Designing a nanobody against the RNA polymerase subunit Rpo6

The surface this nanobody covers is built from loops, strands and helices of Rpo6, a DNA-directed RNA polymerase subunit from the TACK group of archaea. It mixes nonpolar side chains with charged ones and exposed backbone. All structures and binding outcomes here are computed by a model, and none is measured in the laboratory.

Target sequence: MSEECKIELGPPHLTKFERAVIVGVRALQLSIGAPPLIDISKLPKRDALIIAREELRRGLLPITVKRRTQSGKEVLVPLDCLLKKEKEVFGEVPKLM

Starting nanobody: QVQLQESGGGLVQAGGSLRLSCTYSGQISSIFALGWFRQAPGKERETVATINRRTGYTQYADAVKGRFTISRDNAKDTVYLEMNSLKPEDTAVYYCASLLYGSINGAWTNWGQGTQVTVSS

Co-folded model of the target and the binder:
Amino acid sequence: MSEECKIELGPPHLTKFERAVIVGVRALQLSIGAPPLIDISKLPKRDALIIAREELRRGLLPITVKRRTQSGKEVLVPLDCLLKKEKEVFGEVPKLM
Amino acid sequence: QVQLQESGGGLVQAGGSLRLSCTYSGQISSIFALGWFRQAPGKERETVATINRRTGYTQYADAVKGRFTISRDNAKDTVYLEMNSLKPEDTAVYYCASLLYGSINGAWTNWGQGTQVTVSS
């Protein structure tokens, strides 16, 4: 298999809606005690949303994004693939600060 | 299911180099990241280095930064740990493990059997 990140369905980037849901859910998990995946000592604020956004930016979330065709077929798209394709098309997202 | 197997360990003098290999098989598409870990006698297992399988993003423990390099060859389903400037404190059993999509709290799984690295002074 020569291609590692072929996007099977939808745009080759994370949509605004998908991003908001991912960040919101992760921030909620952090707020109720989930351990951060990053060293938070160097973040500008130790706020759950800031932590979740940075975890997403670094591609550390081991999740898939569900997308649906018009016919109702579901496809699981690896989040890190979407982020990789997004970077290839639009460039690297600036760091917080 | 995913299976991992380490190789390349051995005895080396301080200042020397070794390259470890970790070959993975099975449901490769489920692998989010691969990692090298080590455990010295009487100590807890610690993370050495990790790499995202698809993107190549890497992370290193502070103790090995600048000396060790993790890399992957997706065509061979293999992850490497290039270890340079080895010190006696690097002596340990080195393990490879995987982090799968959907893992709860980022738990590493599918541990290999380990390969011994011994660094003599």

Residues are numbered sequentially along each chain, without an antibody numbering scheme. At the start, binder F32 in CDR1 lies against target L60, L61, P62 and D80. From CDR2, N52 hydrogen-bonds to target D80, R54 reaches target E4, C5, P78 and C81, and Y57 rests on target L60. CDR3 contributes Y101 and G102. Each round makes replacements in the binder and compares the result with the baseline, the best design so far.

Round 1. Is complex formation favoured or disfavoured by Y101G? Prediction: strongly disfavoured. Binder Y101 lies against target P62, I63, T64, P78 and D80, and hydrogen-bonds to D80. Glycine removes both the ring and its hydroxyl, and the model can no longer place the binder reliably. The tyrosine looks like an anchor, and it stays.

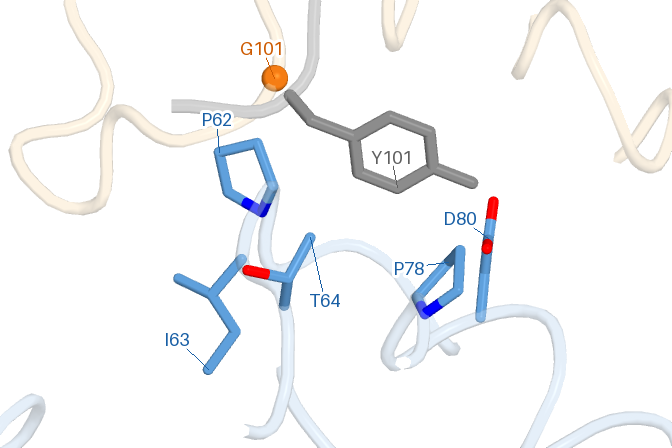
Y101G beside target P62, I63, T64, P78 and D80, with the old side chain in gray, the new residue in orange and the target in blue. Each close-up shows one of several predicted models, with close polar atoms joined by dashes; the discussion ignores those that don't recur across predictions.

Round 2. Do T55N and Y101F make this a better binder? Prediction: no, a much worse one. Binder T55 in CDR2 only grazes target D80 and K84. Phenylalanine at 101 keeps the ring but lacks the hydroxyl that can bond to D80. No dependable pose emerges. The missing hydroxyl is a plausible cause, though N55 may contribute.

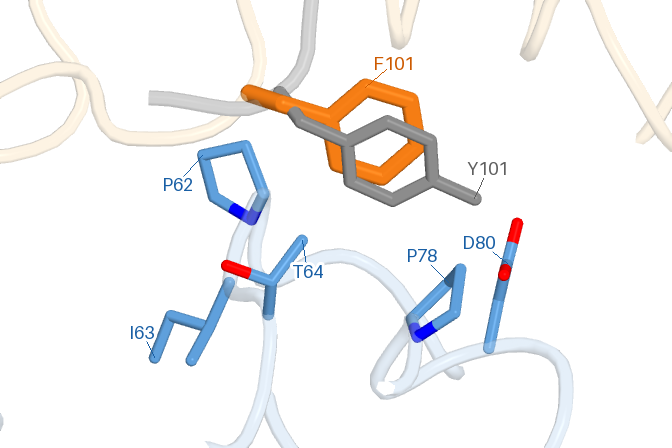
Y101F with target P62, I63, T64, P78 and D80.

Round 3. Is binding gained or reduced with L99R and G102N, both in CDR3? Prediction: gained. Binder L99 has no lasting contact, whereas R99 leans on target P62. N102 keeps glycine's backbone-to-backbone hydrogen bond with P62 and adds bonds to target T64, including its backbone, a job that suits an amide. Elsewhere, binder Y57 picks up target R58, while binder K65 nears the like-charged target K42. Either replacement could drive the gain, and both enter the baseline.

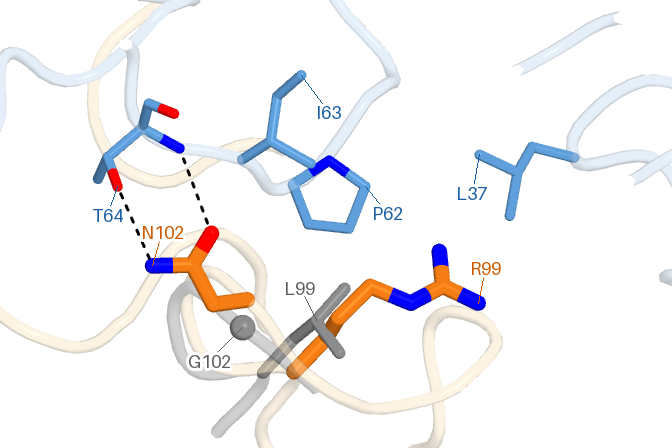
G102N and L99R with target L37, P62, I63 and T64.

Round 4. Would the R54S, Y57F variant be preferred over the baseline for engaging the target? Prediction: no, the baseline binds far better. Serine keeps the hydrogen bond from binder 54's backbone to target K84, but loses arginine's contact with target C5 and C81. F57 still rests on target R58 and L60. The contacts point to the shorter side chain at 54, although the two changes are not separated.

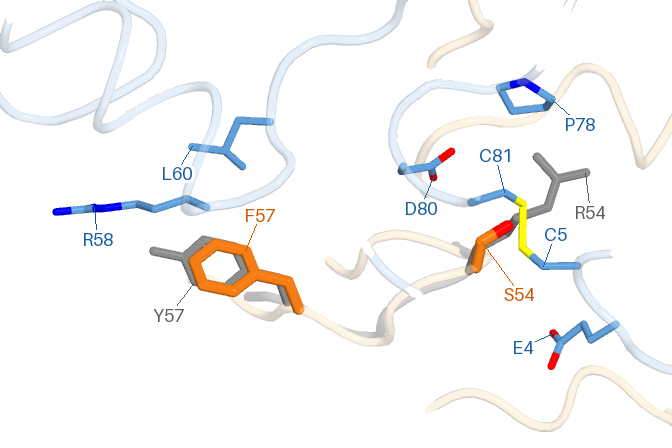
R54S and Y57F with target E4, C5, R58, L60, P78, D80 and C81.

Round 5. Is complex formation favoured or disfavoured by F32M with L100A? Prediction: disfavoured. Binder M32 still meets target L60, L61 and P62 but loses phenylalanine's contact with D80. Position 100 in CDR3 only brushes P62, as leucine or alanine. A flexible chain may fill the space at 32 less well than a flat ring, though A100 could also matter.

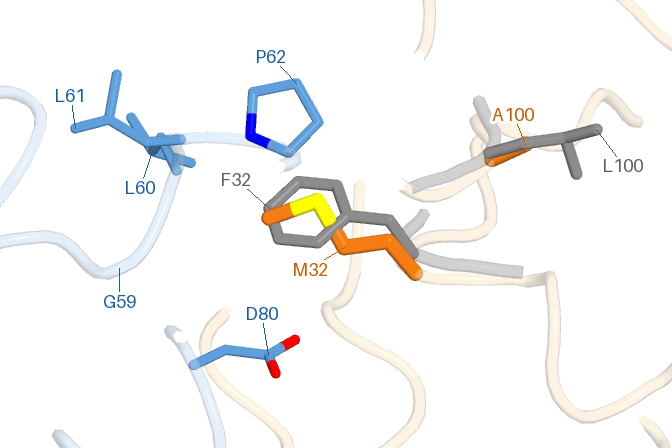
F32M and L100A with target G59, L60, L61, P62 and D80.

Round 6. Does F32I make this a better binder? Prediction: no, a far worse one. Where binder F32 spans target L60, L61, P62 and D80, isoleucine leaves the model without a convincing complex. This single change suggests that being hydrophobic is not enough here, and that the ring's shape and reach count.

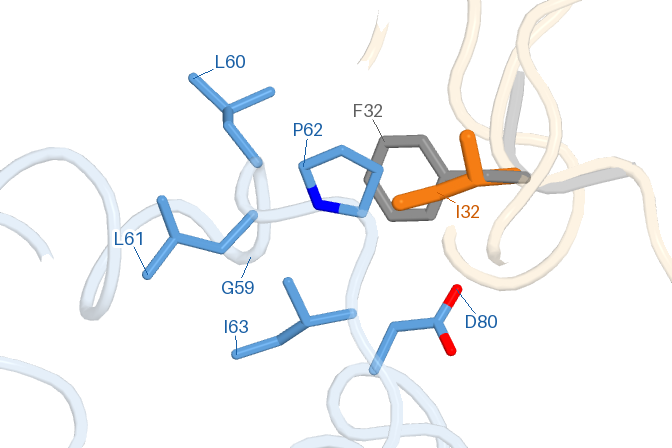
F32I laid onto the earlier design's pose, with target G59, L60, L61, P62, I63 and D80.

Round 7. Is binding gained or reduced with T109V in CDR3? Prediction: gained. Neither threonine nor valine keeps any steady hold on the target, so contacts do not explain the result. Trading a hydroxyl for a methyl group might help the loop settle, but that is conjecture. V109 joins the baseline.

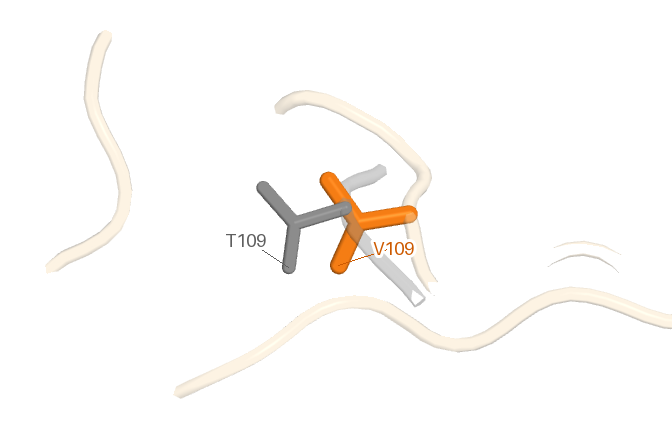
T109V, with no target residue close enough to be drawn.

Round 8. Would the S103N, N105R variant be preferred over the baseline? Prediction: no, the baseline binds better. In the binder's CDR3, S103 skims target P62 and N105 rests on target P35. Neither new side chain keeps a steady contact, so the larger residues seem to give up a little packing for nothing in return.

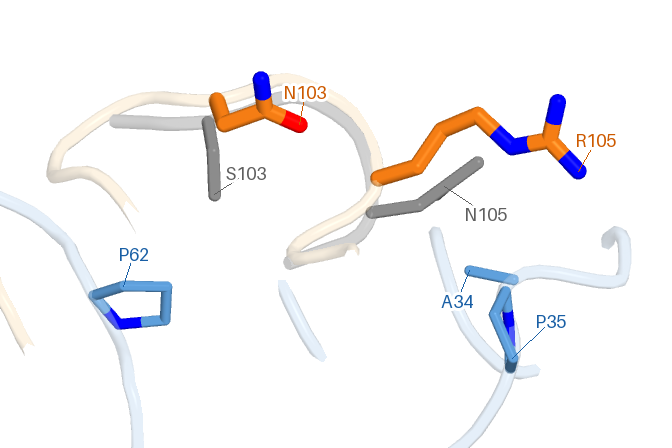
N105R and S103N with target A34, P35 and P62.

Round 9. Is complex formation favoured or disfavoured by L100P? Prediction: strongly disfavoured. Binder position 100 makes only glancing contact with target P62 before and after, which does not account for the drop. Proline restricts the backbone and may hold this version of CDR3 in a less suitable shape. Leucine stays in the baseline.

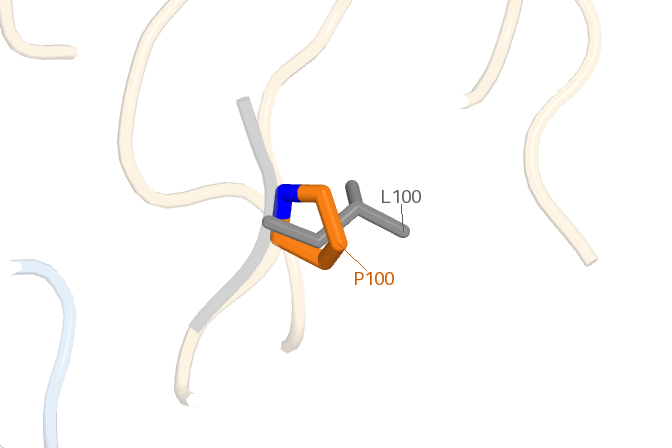
L100P, with no target residue near enough to be drawn.

Round 10. Do F32L and Y101F make this a better binder? Prediction: no, a much worse one. Both binder positions normally meet target P62 and D80. The variant gives up the ring at 32 and the hydroxyl at 101, and its placement becomes uncertain. The result fits earlier losses at both positions without showing which matters more.

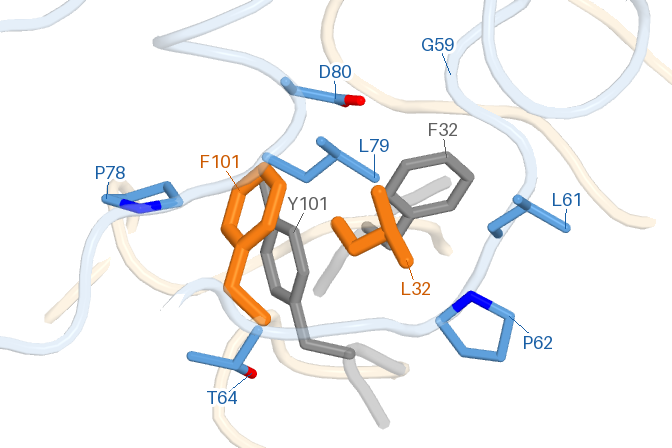
Y101F and F32L with target G59, L61, P62, T64, P78, L79 and D80.

Round 11. Is binding gained or reduced with R53D and N105I? Prediction: greatly reduced. Binder R53 in CDR2 has no persistent target contact, while N105 touches target P35. The variant yields no trustworthy pose. Reversing a charge in a loop that faces the acidic target residues E4 and D80 might be costly, but isoleucine could also be responsible.

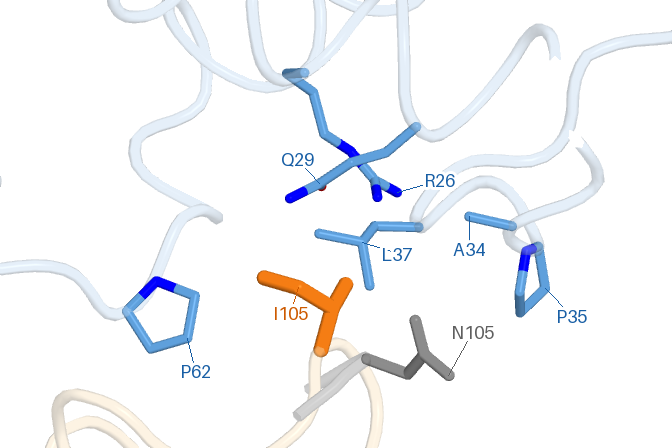
N105I with target R26, Q29, A34, P35, L37 and P62.

Round 12. Would the S29A, R54T variant be preferred over the baseline? Prediction: no, the baseline binds far better. Binder position 29 in CDR1 stays clear of the target either way. R54 lies along target C5, P78 and C81, whereas threonine only just reaches C5, D80 and C81. As in round 4, arginine's length, and perhaps its charge, seems to be missed.

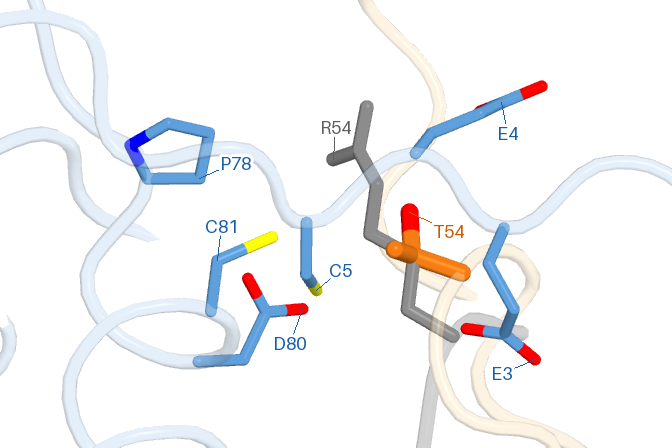
R54T with target E3, E4, C5, P78, D80 and C81.

Round 13. Is complex formation favoured or disfavoured by N102T? Prediction: strongly disfavoured. Binder N102 hydrogen-bonds to target P62 and T64, and with threonine the model finds no reliable arrangement. Glycine is tolerated here in the starting design, so lost side-chain bonds are unlikely to be the whole reason. Glycine and asparagine both adopt backbone shapes that branched threonine resists, which may matter more.

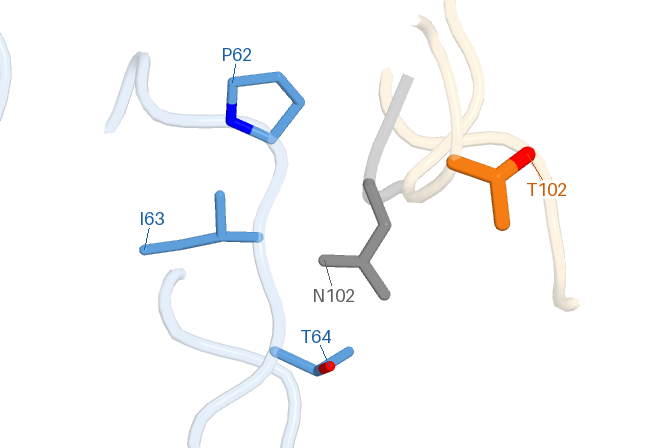
N102T laid onto the earlier design's pose, with target P62, I63 and T64.

Round 14. Do S29N and N105R make this a better binder? Prediction: no, a worse one. Binder position 29 remains out of contact, and R105 again loses target P35. Elsewhere, binder N74 meets target E4 while binder Q59 leaves target L60. Arginine at 105 is shared with round 8, making it the likelier cause, though it is never tested alone.

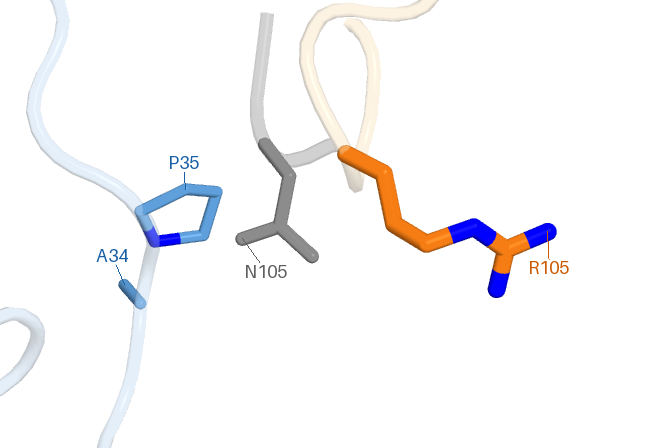
N105R with target A34 and P35.

Round 15. Is binding gained or reduced with Y101E? Prediction: greatly reduced. Glutamate removes the binder's ring from target P62, I63, T64 and P78, and would put a negative charge where tyrosine bonds to the acidic D80. No well-defined complex results. Repulsion may add to the loss, although uncharged glycine fares badly too.

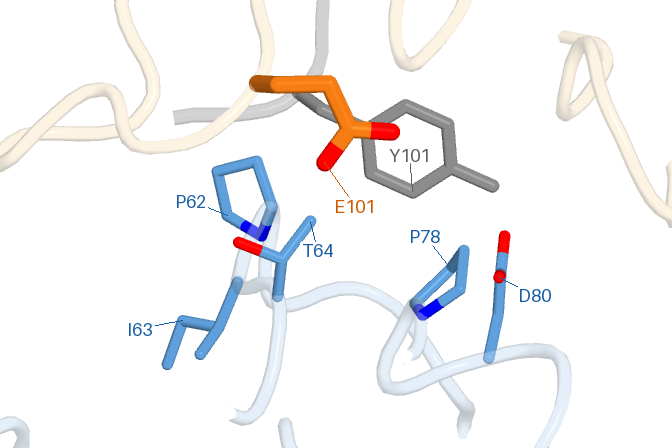
Y101E with target P62, I63, T64, P78 and D80.

Round 16. Would the L100P, G106F variant be preferred over the baseline? Prediction: yes, it binds better. In the binder's CDR3, G106 hardly meets target P62, but F106 nestles against R26, L37, L61, P62 and I63, a largely nonpolar patch well suited to a ring. P100 still only grazes P62. Binder N105 lets go of target P35, and framework D62 approaches the like-charged target D39. Since L100P alone is strongly unfavourable on this same baseline, F106 appears to supply the gain. Both replacements are carried forward.

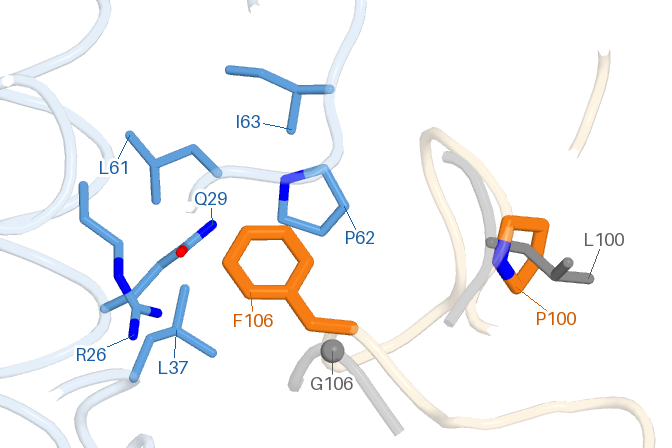
G106F and L100P with target R26, Q29, L37, L61, P62 and I63.

Round 17. Is complex formation favoured or disfavoured by R99F? Prediction: strongly disfavoured. Both residues lie against target P62, but contacts shift elsewhere. Binder F106 loses target R26 and binder Q59 loses target L60, while binder R54 and T55 gain target C5 and D80, respectively. Binder D62 moves away from target D39, but binder R72 nears the like-charged target K84. Arginine may help set how the binder sits.

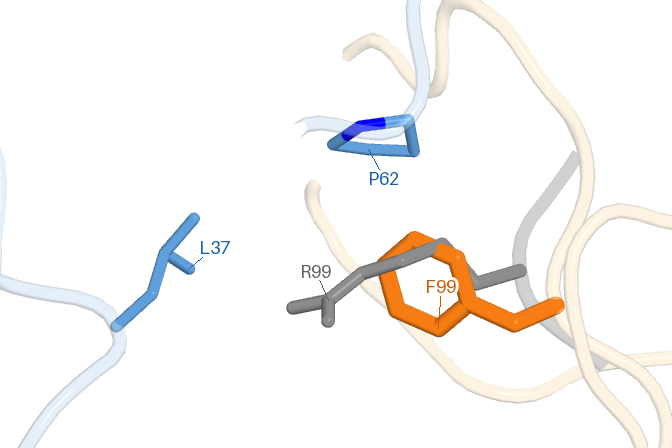
R99F with target L37 and P62.

Round 18. Do R99V and P100L make this a better binder? Prediction: no, a worse one. Binder V99 keeps the contact with target P62, and L100 remains marginal. The losses fall in CDR2: R54's backbone bond to target K84, Y57's contact with target R58 and Q59's with target L60. This again suggests an indirect role for R99, though restoring leucine at 100 clouds the comparison.

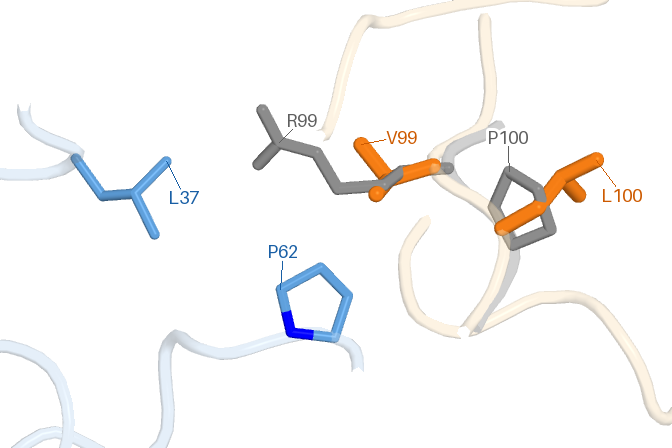
R99V and P100L with target L37 and P62.

The best design overall is the one from round 16, carrying L99R, L100P, G102N, G106F and T109V, all in CDR3. It is predicted to bind far better than the starting nanobody, and its interface is modelled with confidence.

Final nanobody: QVQLQESGGGLVQAGGSLRLSCTYSGQISSIFALGWFRQAPGKERETVATINRRTGYTQYADAVKGRFTISRDNAKDTVYLEMNSLKPEDTAVYYCASRPYNSINFAWVNWGQGTQVTVSS

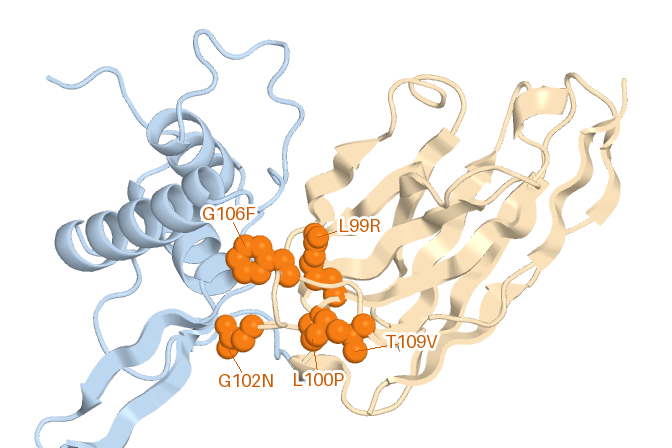
The whole final complex, with the target in pale blue, the binder in pale orange and the side chains that differ from the start as orange spheres.

What does this target want from a binder? The predictions favour aromatic rings around its L60 to I63 stretch and hydrogen bonds to its T64 and D80. On the binder, that means phenylalanine at 32 over target L60 to P62, phenylalanine at 106 in the patch that includes target L37, and tyrosine at 101, with its ring near target P78 and a bond to D80. Asparagine at 102 bonds to target P62 and T64. Long, basic arginine is preferred at 99 and apparently at 54, where it reaches target E4 and C81. Binder N52, Y57 and Q59 complete the interface, though none is tested alone. Valine at 109 helps for reasons the contacts do not reveal.

The predictions weigh against non-aromatic residues at binder position 32, any of the tested substitutes for Y101, threonine at 102, and phenylalanine or valine at 99. Variants with a short side chain at 54 or arginine at 105 also lose predicted binding, always alongside another change. Proline at 100 is unfavourable alone and is supported only in the company of F106.